Reading a nanobody interface on a DUF3768 domain

The surface this nanobody covers combines an acidic loop bearing a tryptophan, neighboring strands with aromatic side chains, part of a helix and the chain's final tyrosine. It belongs to a DUF3768 domain-containing protein from Alphaproteobacteria. Every structure and binding effect described here is predicted by computation, not measured.

Target sequence: MSGLWELEHVFDAAHCHQCQGTTKLDWVPSQALQNRRVRALNDRFRTKGLGNGTVTLTQGVQEAGQAFILATIYAVRTFSDFSEDNDPWGEHDFGAVEIDGQKVFWKLDYYDPSLEQGSENPANDALTHRVLTIMLASEY

Starting nanobody: QVQLVESGGGLVQAEGSLRLSCLVSGDTFRFSSMGWYRQAPGKQREFVARIRFGGSTRYADSVRGRFTISKDNSKKTLYLQMGSLQPEDTAVYYCRLVDPRSYWGQGTQVTVSS

This is the structural model for those sequences.
């Protein structure tokens, strides 16, 4: 069963079957539940390297040398300082670390499995290829 | 460092429209996640809409279909287009930017008369 119950303007044009134009629906997860699912997949990929994804280092990070690259990757993989202030949606999809006095940003982007467009549903790992980009703050 | 200045609030009749703007001063607007929140008198500040650094958007259920969030990177401005306004939309509207910590604007009053 692939149908979704929703308000008419949400996702698969779900409709109240108790009204006019009855339609069958599955429960649609709350925004909070979807955020937690995305977070779990983001954390799994970032911290454990599991799931569909790629890690990309910008030119500035690559040019900083092997020791900087390794320290940076380790710091990004072990980053856990999330708060409502820096991660208000609880997705764990963006952060900053400091390595040898340089501020480094990292972010996750969600693509479809063929990397041609954005993911239809980042909470579904089978439909998503994650790209973790690590970049110097000075580049952006 | 980063400062946010909201504008565009005012008094509008029910079923009317209003466009809020949030001007950002700072270096990191393009990849920052941004959003709008609102606080009515005697109530807690509540989420309205956010736009992710990749352009994807989310809305509170109470405003979906009536409000549209957008960004203009060349003007360093976040927008909220509000349509079909109702008295329940009356509140102070705040702009929020995350980079990597949150920055808040001072807010702009929106009042919807019946």
């Amino acid at each position: 069963m692939s149908g979704l119950w929703e308000l008419e303007h949400v996702f698969d044009a779900a409709h109240c079957h108790q009204c006019q134009g009855t339609t069958k629906l599955d429960w649609v997860p709350s925004q909070a539940l979807q955020n937690r699912r995305v977070r779990a997949l983001n954390d799994r990929f970032r911290t454990k390297g599991l799931g569909n994804g790629t890690v990309t280092l910008t030119q500035g990070v690559q040019e900083a040398g092997q020791a900087f690259i390794l320290a940076t990757i380790y710091a990004v993989r072990t980053f856990s300082d999330f708060s409502e202030d820096n991660d208000p949606w609880g997705e764990h999809d963006f952060g900053a670390v400091e390595i040898d006095g340089q501020k480094v940003f990292w972010k996750l982007d969600y693509y479809d499995p063929s990397l041609e467009q954005g993911s239809e549903n980042p909470a579904n790992d089978a439909l998503t290829h994650r790209v973790l980009t690590i970049m110097l703050a000075s580049e952006y | 460092q980063v400062q946010l200045v909201e504008s565009g609030g005012g008094l509008v009749q029910a079923e009317g429209s209003l466009r809020l703007s949030c001007l950002v001063s700072g270096d990191t607007f393009r990849f920052s996640s941004m959003g709008w929140y609102r606080q009515a008198p005697g109530k807690q500040r509540e989420f309205v809409a956010r736009i992710r650094f990749g352009g994807s958007t989310r809305y509170a259920d109470s405003v979906r279909g009536r409000f549209t969030i957008s960004k203009d990177n060349s003007k360093k401005t976040l927008y909220l287009q509000m349509g079909s306004l109702q008295p329940e939309d009356t509140a102070v509207y705040y702009c929020r930017l995350v980079d990597p910590r949150s920055y808040w604007g001072q807010g702009t009053q929106v009042t919807v008369s019946s």

Numbering runs sequentially along each chain, not by an antibody scheme. Edits are always in the binder, and each mutant is built on and compared with the current lead, initially the starting nanobody.

Is Arg52→Trp/Asp99→Asn/Pro100→Val worth making? In CDR2, Arg52 forms a salt bridge with target Asp93, hydrogen-bonds to the Leu108 backbone and rests against Tyr110. In CDR3, Asp99 grazes target Phe94 and Phe105, while Pro100 lies against Phe94 and Ala96.

Prediction: Probably not; binding is expected to fall sharply. No reliable bound structure emerges. Tryptophan cannot replace arginine's charge pairing, a plausible cause, although the edits are not separated here.

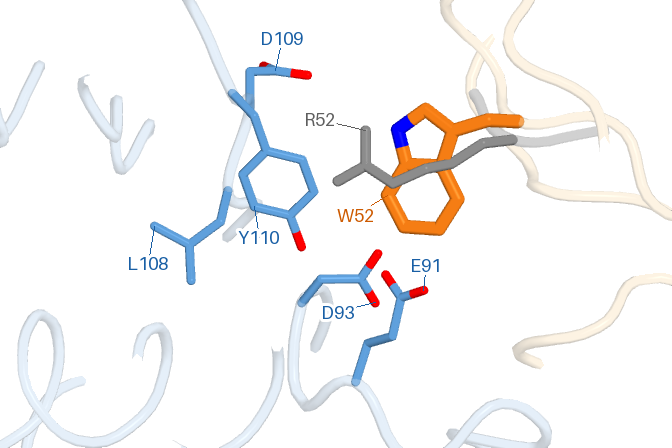
Arg52→Trp laid onto the earlier design's pose near target Asp93, Leu108 and Tyr110, with the old side chain gray, the new one orange and target residues blue. Here and below, any dashes link polar atoms that lie close in one sampled model; the discussion ignores those that don't recur across predictions.

Keep, cut or indifferent on Arg52→His/Phe53→Met? Arg52 engages target Asp93, Leu108 and Tyr110, and its neighbor Phe53 leans on Asp93 and Lys107.

Prediction: Cut; modelled binding worsens. His52 hydrogen-bonds to Asp93 and still meets Tyr110, but the salt bridge and Leu108 bond disappear. Met53 retains only Lys107. A shorter, mostly neutral histidine probably substitutes only partly for arginine, though methionine may share the blame.

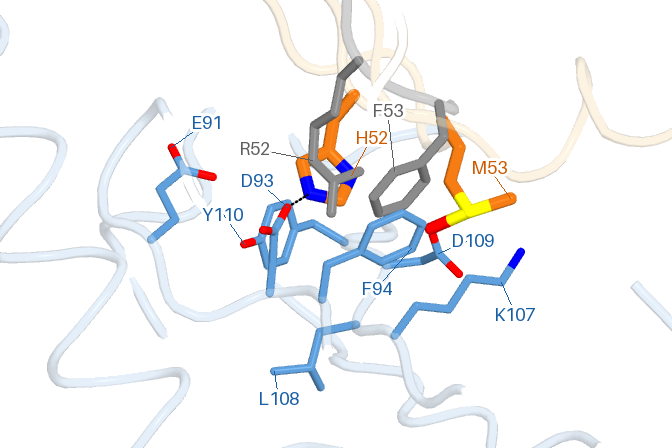
Arg52→His/Phe53→Met with target Asp93, Lys107, Leu108 and Tyr110.

Would Ser32→Gly/Asp99→Thr/Arg101→Ser be expected to mature affinity? Ser32 in CDR1 has no lasting target contact, Asp99 grazes target Phe94 and Phe105, and Arg101 in CDR3 forms a salt bridge with target Asp85.

Prediction: Yes, computed affinity improves, and this mutant becomes the current lead. Gly32 makes no steady contact, while Thr99 and Ser101 only brush Phe94 and Asp85, respectively. Elsewhere, binder Tyr37 gains a hydrogen bond to target Trp89, the binder's Tyr59 backbone gains one to target Gln31, and Phe53 leaves Asp93. A subtly better seating may explain the gain, but no single edit can be credited.

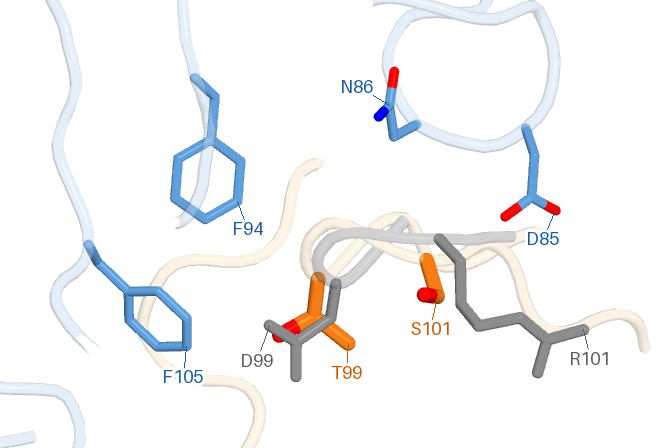
Asp99→Thr/Arg101→Ser with target Asp85, Asn86, Phe94 and Phe105.

Is Gly54→Pro/Arg96→Leu likely to gain or lose predicted affinity? Gly54 in CDR2 lightly touches target Asp109. Arg96 in CDR3 pairs with the charge of target Glu84, hydrogen-bonds to its backbone and lies against Pro88.

Prediction: Likely to lose a great deal, with no dependable complex modelled. Leucine offers Glu84 neither charge nor hydrogen bonds, and proline may strain CDR2.

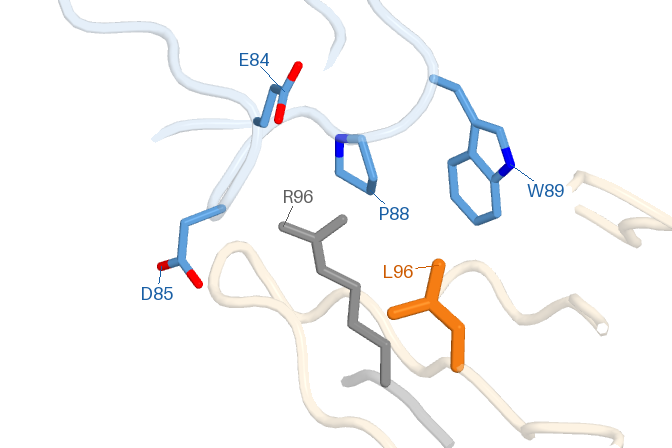
Arg96→Leu with target Glu84, Asp85, Pro88 and Trp89.

Is Gly54→Pro alone harmful or helpful to the complex? The glycine makes only that glancing contact with target Asp109.

Prediction: Harmful to modelled binding. Pro54 meets target Gly118, but binder Arg52 now sits near the like-charged target Lys107. Binder Phe31 loses target Phe94 and Met135, and the Tyr37 bond to Trp89 goes. Rigid proline probably shifts the fit. The milder loss suggests that Arg96→Leu added damage in the previous mutant.

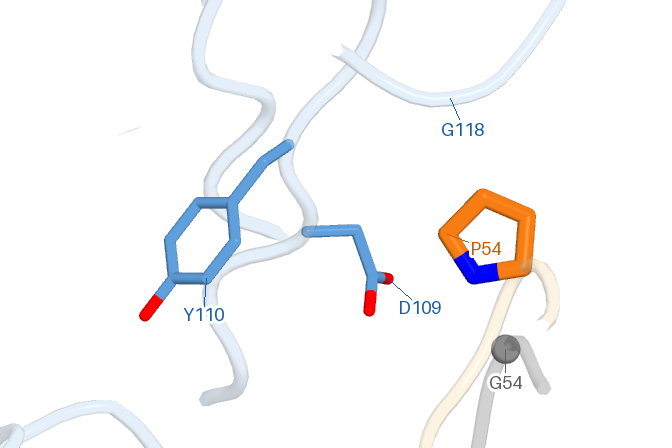
Gly54→Pro with target Asp109, Tyr110 and Gly118.

Is the nanobody predicted to bind better with Arg50→Lys/Tyr59→Gln? In CDR2, Arg50 lies against target Trp89 and forms a salt bridge with Glu91, while the Tyr59 backbone hydrogen-bonds to target Gln31.

Prediction: No, it is expected to bind far worse, and no convincing pose is found. Lysine keeps the charge but lacks arginine's flat guanidinium group, which may suit a site between an aromatic ring and an acid. The Tyr59 edit could also contribute.

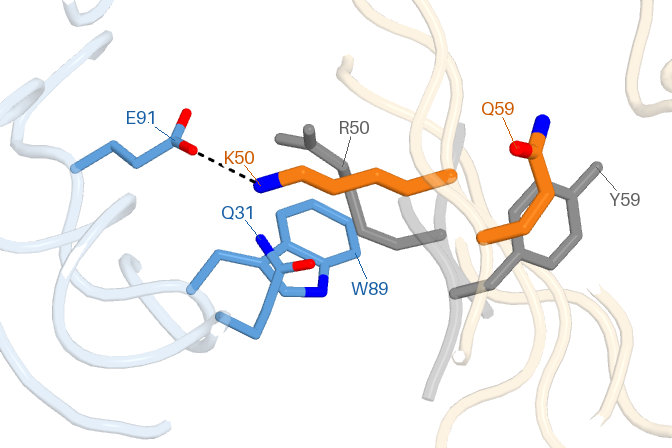
Arg50→Lys/Tyr59→Gln with target Gln31, Trp89 and Glu91.

Is Arg52→Glu/Phe53→Ile worth making? Arg52 holds target Asp93, Leu108 and Tyr110, and Phe53 rests on target Lys107.

Prediction: Probably not; a large drop in binding is predicted, without a trustworthy pose. Glutamate would bring negative charge toward Asp93, so repulsion is a reasonable inference, though isoleucine's share is unknown.

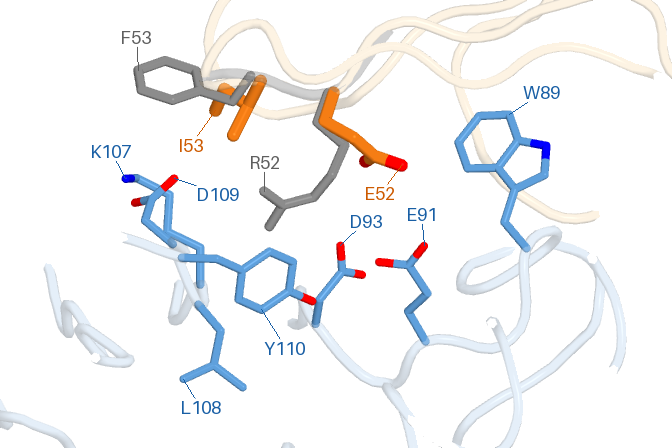
Arg52→Glu/Phe53→Ile laid onto the earlier design's pose near target Glu91, Asp93, Lys107 and Tyr110.

What is the call on Arg52→Tyr: keep, cut or indifferent? Only the arginine contacting target Asp93, Leu108 and Tyr110 changes.

Prediction: Cut; computed binding worsens greatly. Tyr52 hydrogen-bonds to target Glu91 and packs against Tyr110, while binder Arg50 picks up a salt bridge to Asp93. The Leu108 bond is gone, and binder Phe31 loses target Lys107. This isolated edit suggests that aromatic packing cannot replace arginine's combination of charge, reach and backbone bonding.

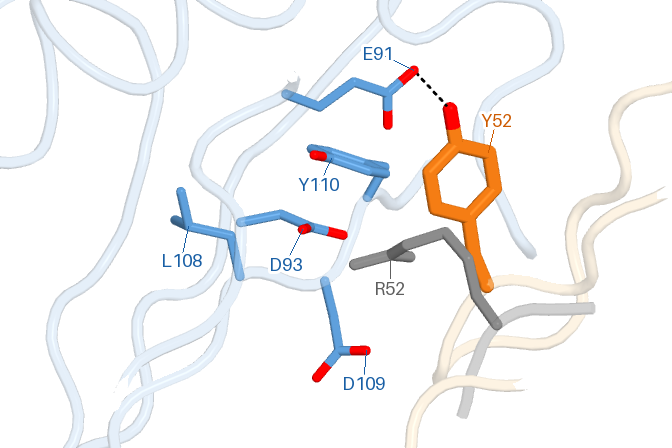
Arg52→Tyr with target Glu91, Asp93, Leu108 and Tyr110.

Would Pro100→Val be expected to mature affinity? In the current lead, this CDR3 proline sits against target Phe94, Gly95 and Phe105.

Prediction: Yes, predicted affinity rises, and the mutant becomes the current lead. Val100 only skims target Asn86, Phe94, Ala96 and Phe105, while binder Phe53 regains Asp93. These contacts do not clearly explain the gain; valine may free the backbone while remaining hydrophobic. The first mutant's loss therefore probably came from its other edits.

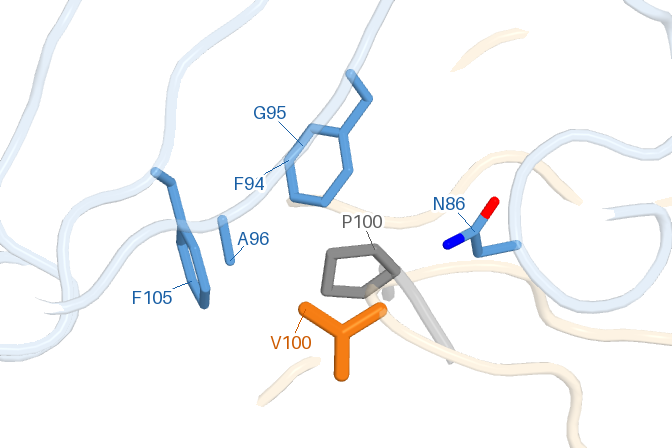
Pro100→Val with target Asn86, Phe94, Ala96 and Phe105.

Is computed affinity likely to rise or fall with Phe53→Thr/Arg58→Pro? Phe53 covers target Asp93, Phe94 and Lys107. Arg58 in CDR2 hydrogen-bonds to Gln31 and Asn35 of the target helix and touches Trp89.

Prediction: It is expected to fall. Thr53 hydrogen-bonds to target Asp109, but Pro58 merely brushes Gln31. Although unedited, binder Arg52 loses its links to Asp93 and Leu108. Shrinking these side chains may disturb how the whole of CDR2 sits.

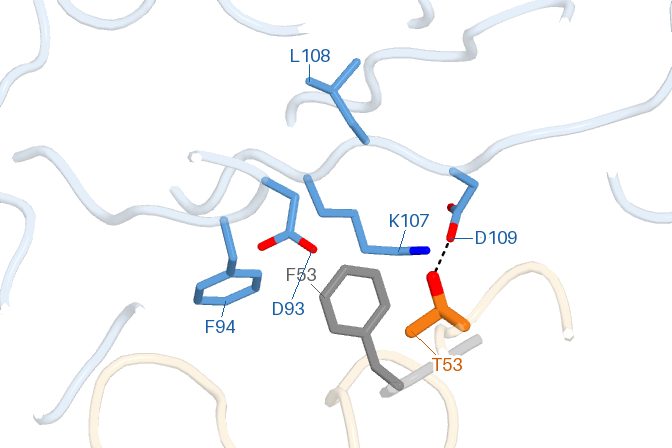
Phe53→Thr with target Asp93, Phe94, Lys107 and Asp109.

Does Arg30→Met/Arg96→Lys/Ser102→Ala help or harm the complex? Arg30 in CDR1 grazes target Tyr140, and Arg96 holds target Glu84 and Pro88. Ser102 in CDR3 hydrogen-bonds to target Asp85 through both backbone and side chain.

Prediction: Very harmful to computed binding, leaving no credible pose. Lysine may not reproduce arginine's bonding geometry, and alanine lacks serine's hydroxyl. Either could loosen the hold on the acidic loop, but none of the edits is isolated.

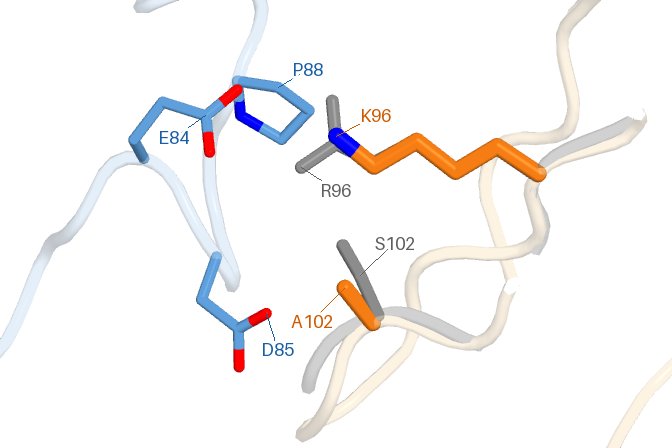
Arg96→Lys/Ser102→Ala laid onto the earlier design's pose near target Glu84, Asp85 and Pro88.

Is predicted binding better with Phe31→Leu/Arg96→Tyr? Binder Phe31 in CDR1 nestles against target Phe105, Met135 and Tyr140, while Arg96 pairs with target Glu84.

Prediction: No, modelled binding is much worse, and the placement is unreliable. Leucine offers less surface to the hydrophobic patch, and tyrosine cannot form the salt bridge. Every mutant replacing Arg96 fares badly, which implicates it, although each carries other edits.

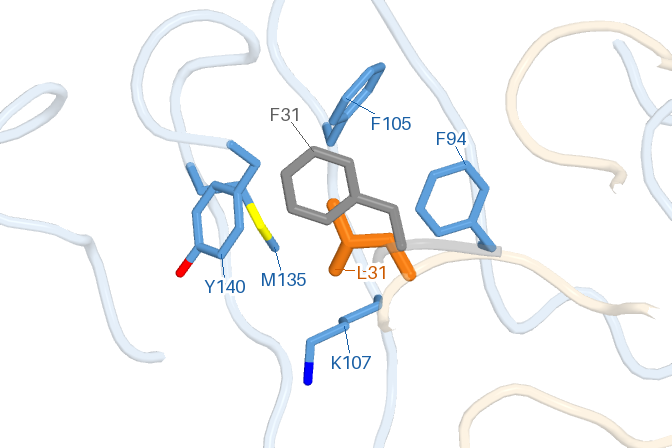
Phe31→Leu with target Phe94, Phe105, Met135 and Tyr140.

Is Arg30→Ile/Arg58→Asn/Thr99→Trp worthwhile? Arg30 grazes target Tyr140, Arg58 engages target Gln31, Asn35 and Trp89, and Thr99 skims target Asn86 and Phe94.

Prediction: Probably not; binding is predicted to fall. Trp99 packs against Phe94 and Phe105, but Ile30 has no lasting contact, and Asn58 touches Gln31 without the former hydrogen bonds. Binder Arg52 again loses Asp93 and Leu108. Both mutants replacing Arg58 show this, hinting that its long side chain helps position CDR2.

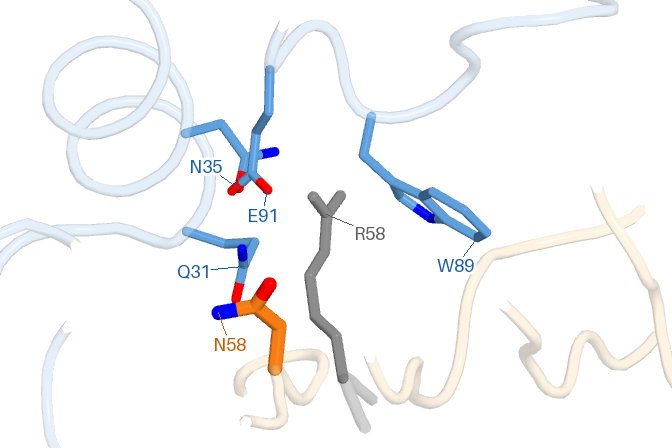
Arg58→Asn with target Gln31, Asn35, Trp89 and Glu91.

Keep, cut or indifferent on Gly35→Arg? This glycine at the end of CDR1 lies just within reach of target Trp89.

Prediction: Cut; expected binding drops steeply, and no reliable complex forms in the model. Glycine probably leaves room for the tryptophan, which a long arginine would crowd despite the acids nearby.

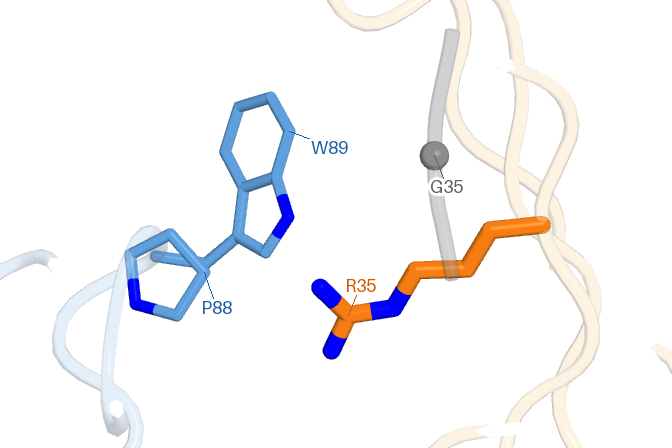
Gly35→Arg with target Pro88 and Trp89.

Is Ser56→Glu/Thr99→Ser predicted to be an affinity-maturing change? Ser56 in CDR2 has no persistent target contact, and Thr99 lightly touches target Asn86 and Phe94.

Prediction: Yes, modelled affinity increases, making this the current lead. Glu56 brushes target Tyr110, Ser99 keeps the same light contacts, and binder Arg52 gives up a salt bridge to target Glu91. The contacts do not explain the improvement or show which edit is responsible.

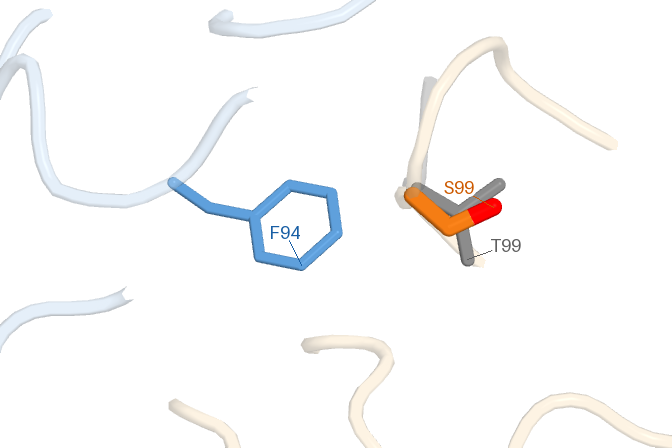
Thr99→Ser with target Phe94.

Is Arg52→His/Val98→Pro likely to gain or lose modelled affinity? Arg52 still engages target Asp93, Leu108 and Tyr110, and Val98 in CDR3 fits against target Asn86, Pro88 and Trp89.

Prediction: It is expected to lose heavily, with no dependable pose. The earlier His52 mutant suffers less, so Pro98 may add harm by distorting CDR3, though the backgrounds differ.

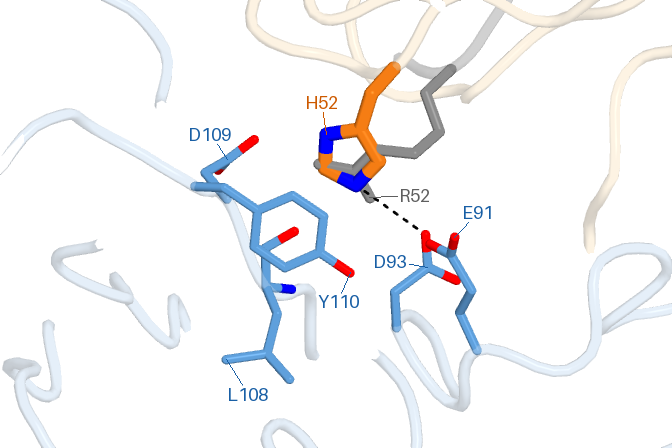
Arg52→His with target Glu91, Asp93, Leu108 and Tyr110.

Is Arg52→Asn/Tyr59→Arg harmful or helpful? Arg52 has the same target partners, and the Tyr59 backbone hydrogen-bonds to target Gln31.

Prediction: Strongly harmful to predicted binding. Asn52 only grazes Asp93 and Tyr110, Arg59 just reaches Gln31, and binder Glu56 approaches the like-charged target Glu91. Asparagine is probably too short and lacks the needed charge, though the Tyr59 edit may matter too.

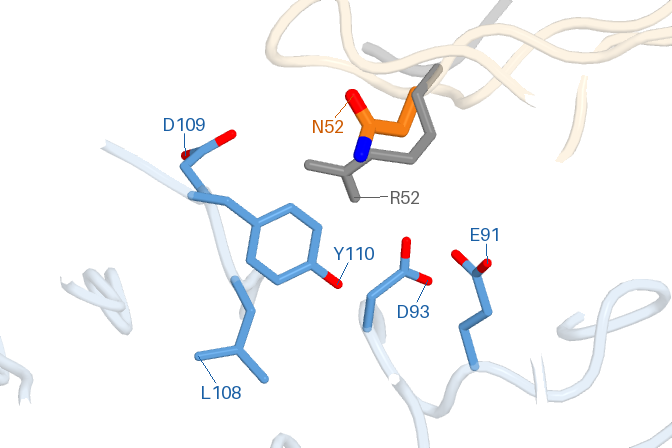
Arg52→Asn with target Glu91, Asp93, Leu108 and Tyr110.

The best design overall carries Ser32→Gly/Ser56→Glu/Asp99→Ser/Pro100→Val/Arg101→Ser. It is predicted to bind far better than the starting nanobody, and its interface is modelled with confidence.

Final nanobody: QVQLVESGGGLVQAEGSLRLSCLVSGDTFRFGSMGWYRQAPGKQREFVARIRFGGETRYADSVRGRFTISKDNSKKTLYLQMGSLQPEDTAVYYCRLVSVSSYWGQGTQVTVSS

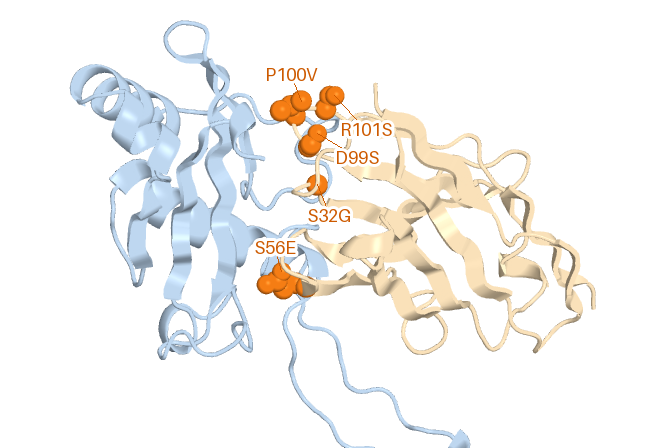
The whole final complex, with the target pale blue, the binder pale orange and side chains that differ from the start as orange spheres.

For this target, the predictions favor arginines that pair with its acids while also packing or bonding to backbone: binder Arg52 at Asp93 and Leu108, Arg50 at Glu91 and Trp89, and Arg96 at Glu84. Arg52 has the most direct support. Binder Arg58 reaches the target helix at Asn35, and Ser102 supplies hydrogen bonds to target Asp85. Not every salt bridge appears necessary, since the favored designs do without Arg101.

The modelled interface also favors aromatics. Binder Tyr37 and Phe47 join Val98 around target Trp89, with Gly35 apparently leaving room. Binder Phe29 meets target Phe94 and Phe105, Phe31 covers Met135 and Tyr140, and Phe53 rests on Asp93 and Lys107. In CDR3, the favored designs have a small polar residue at 99, valine at 100 and serine at 101.

The predictions argue against replacing Arg52, adding bulk at binder position 35 or putting proline at 54. With less certainty, because those edits come in combinations, they also discourage lysine at 50, any tested replacement at 96, shorter side chains at 58 and proline at 98.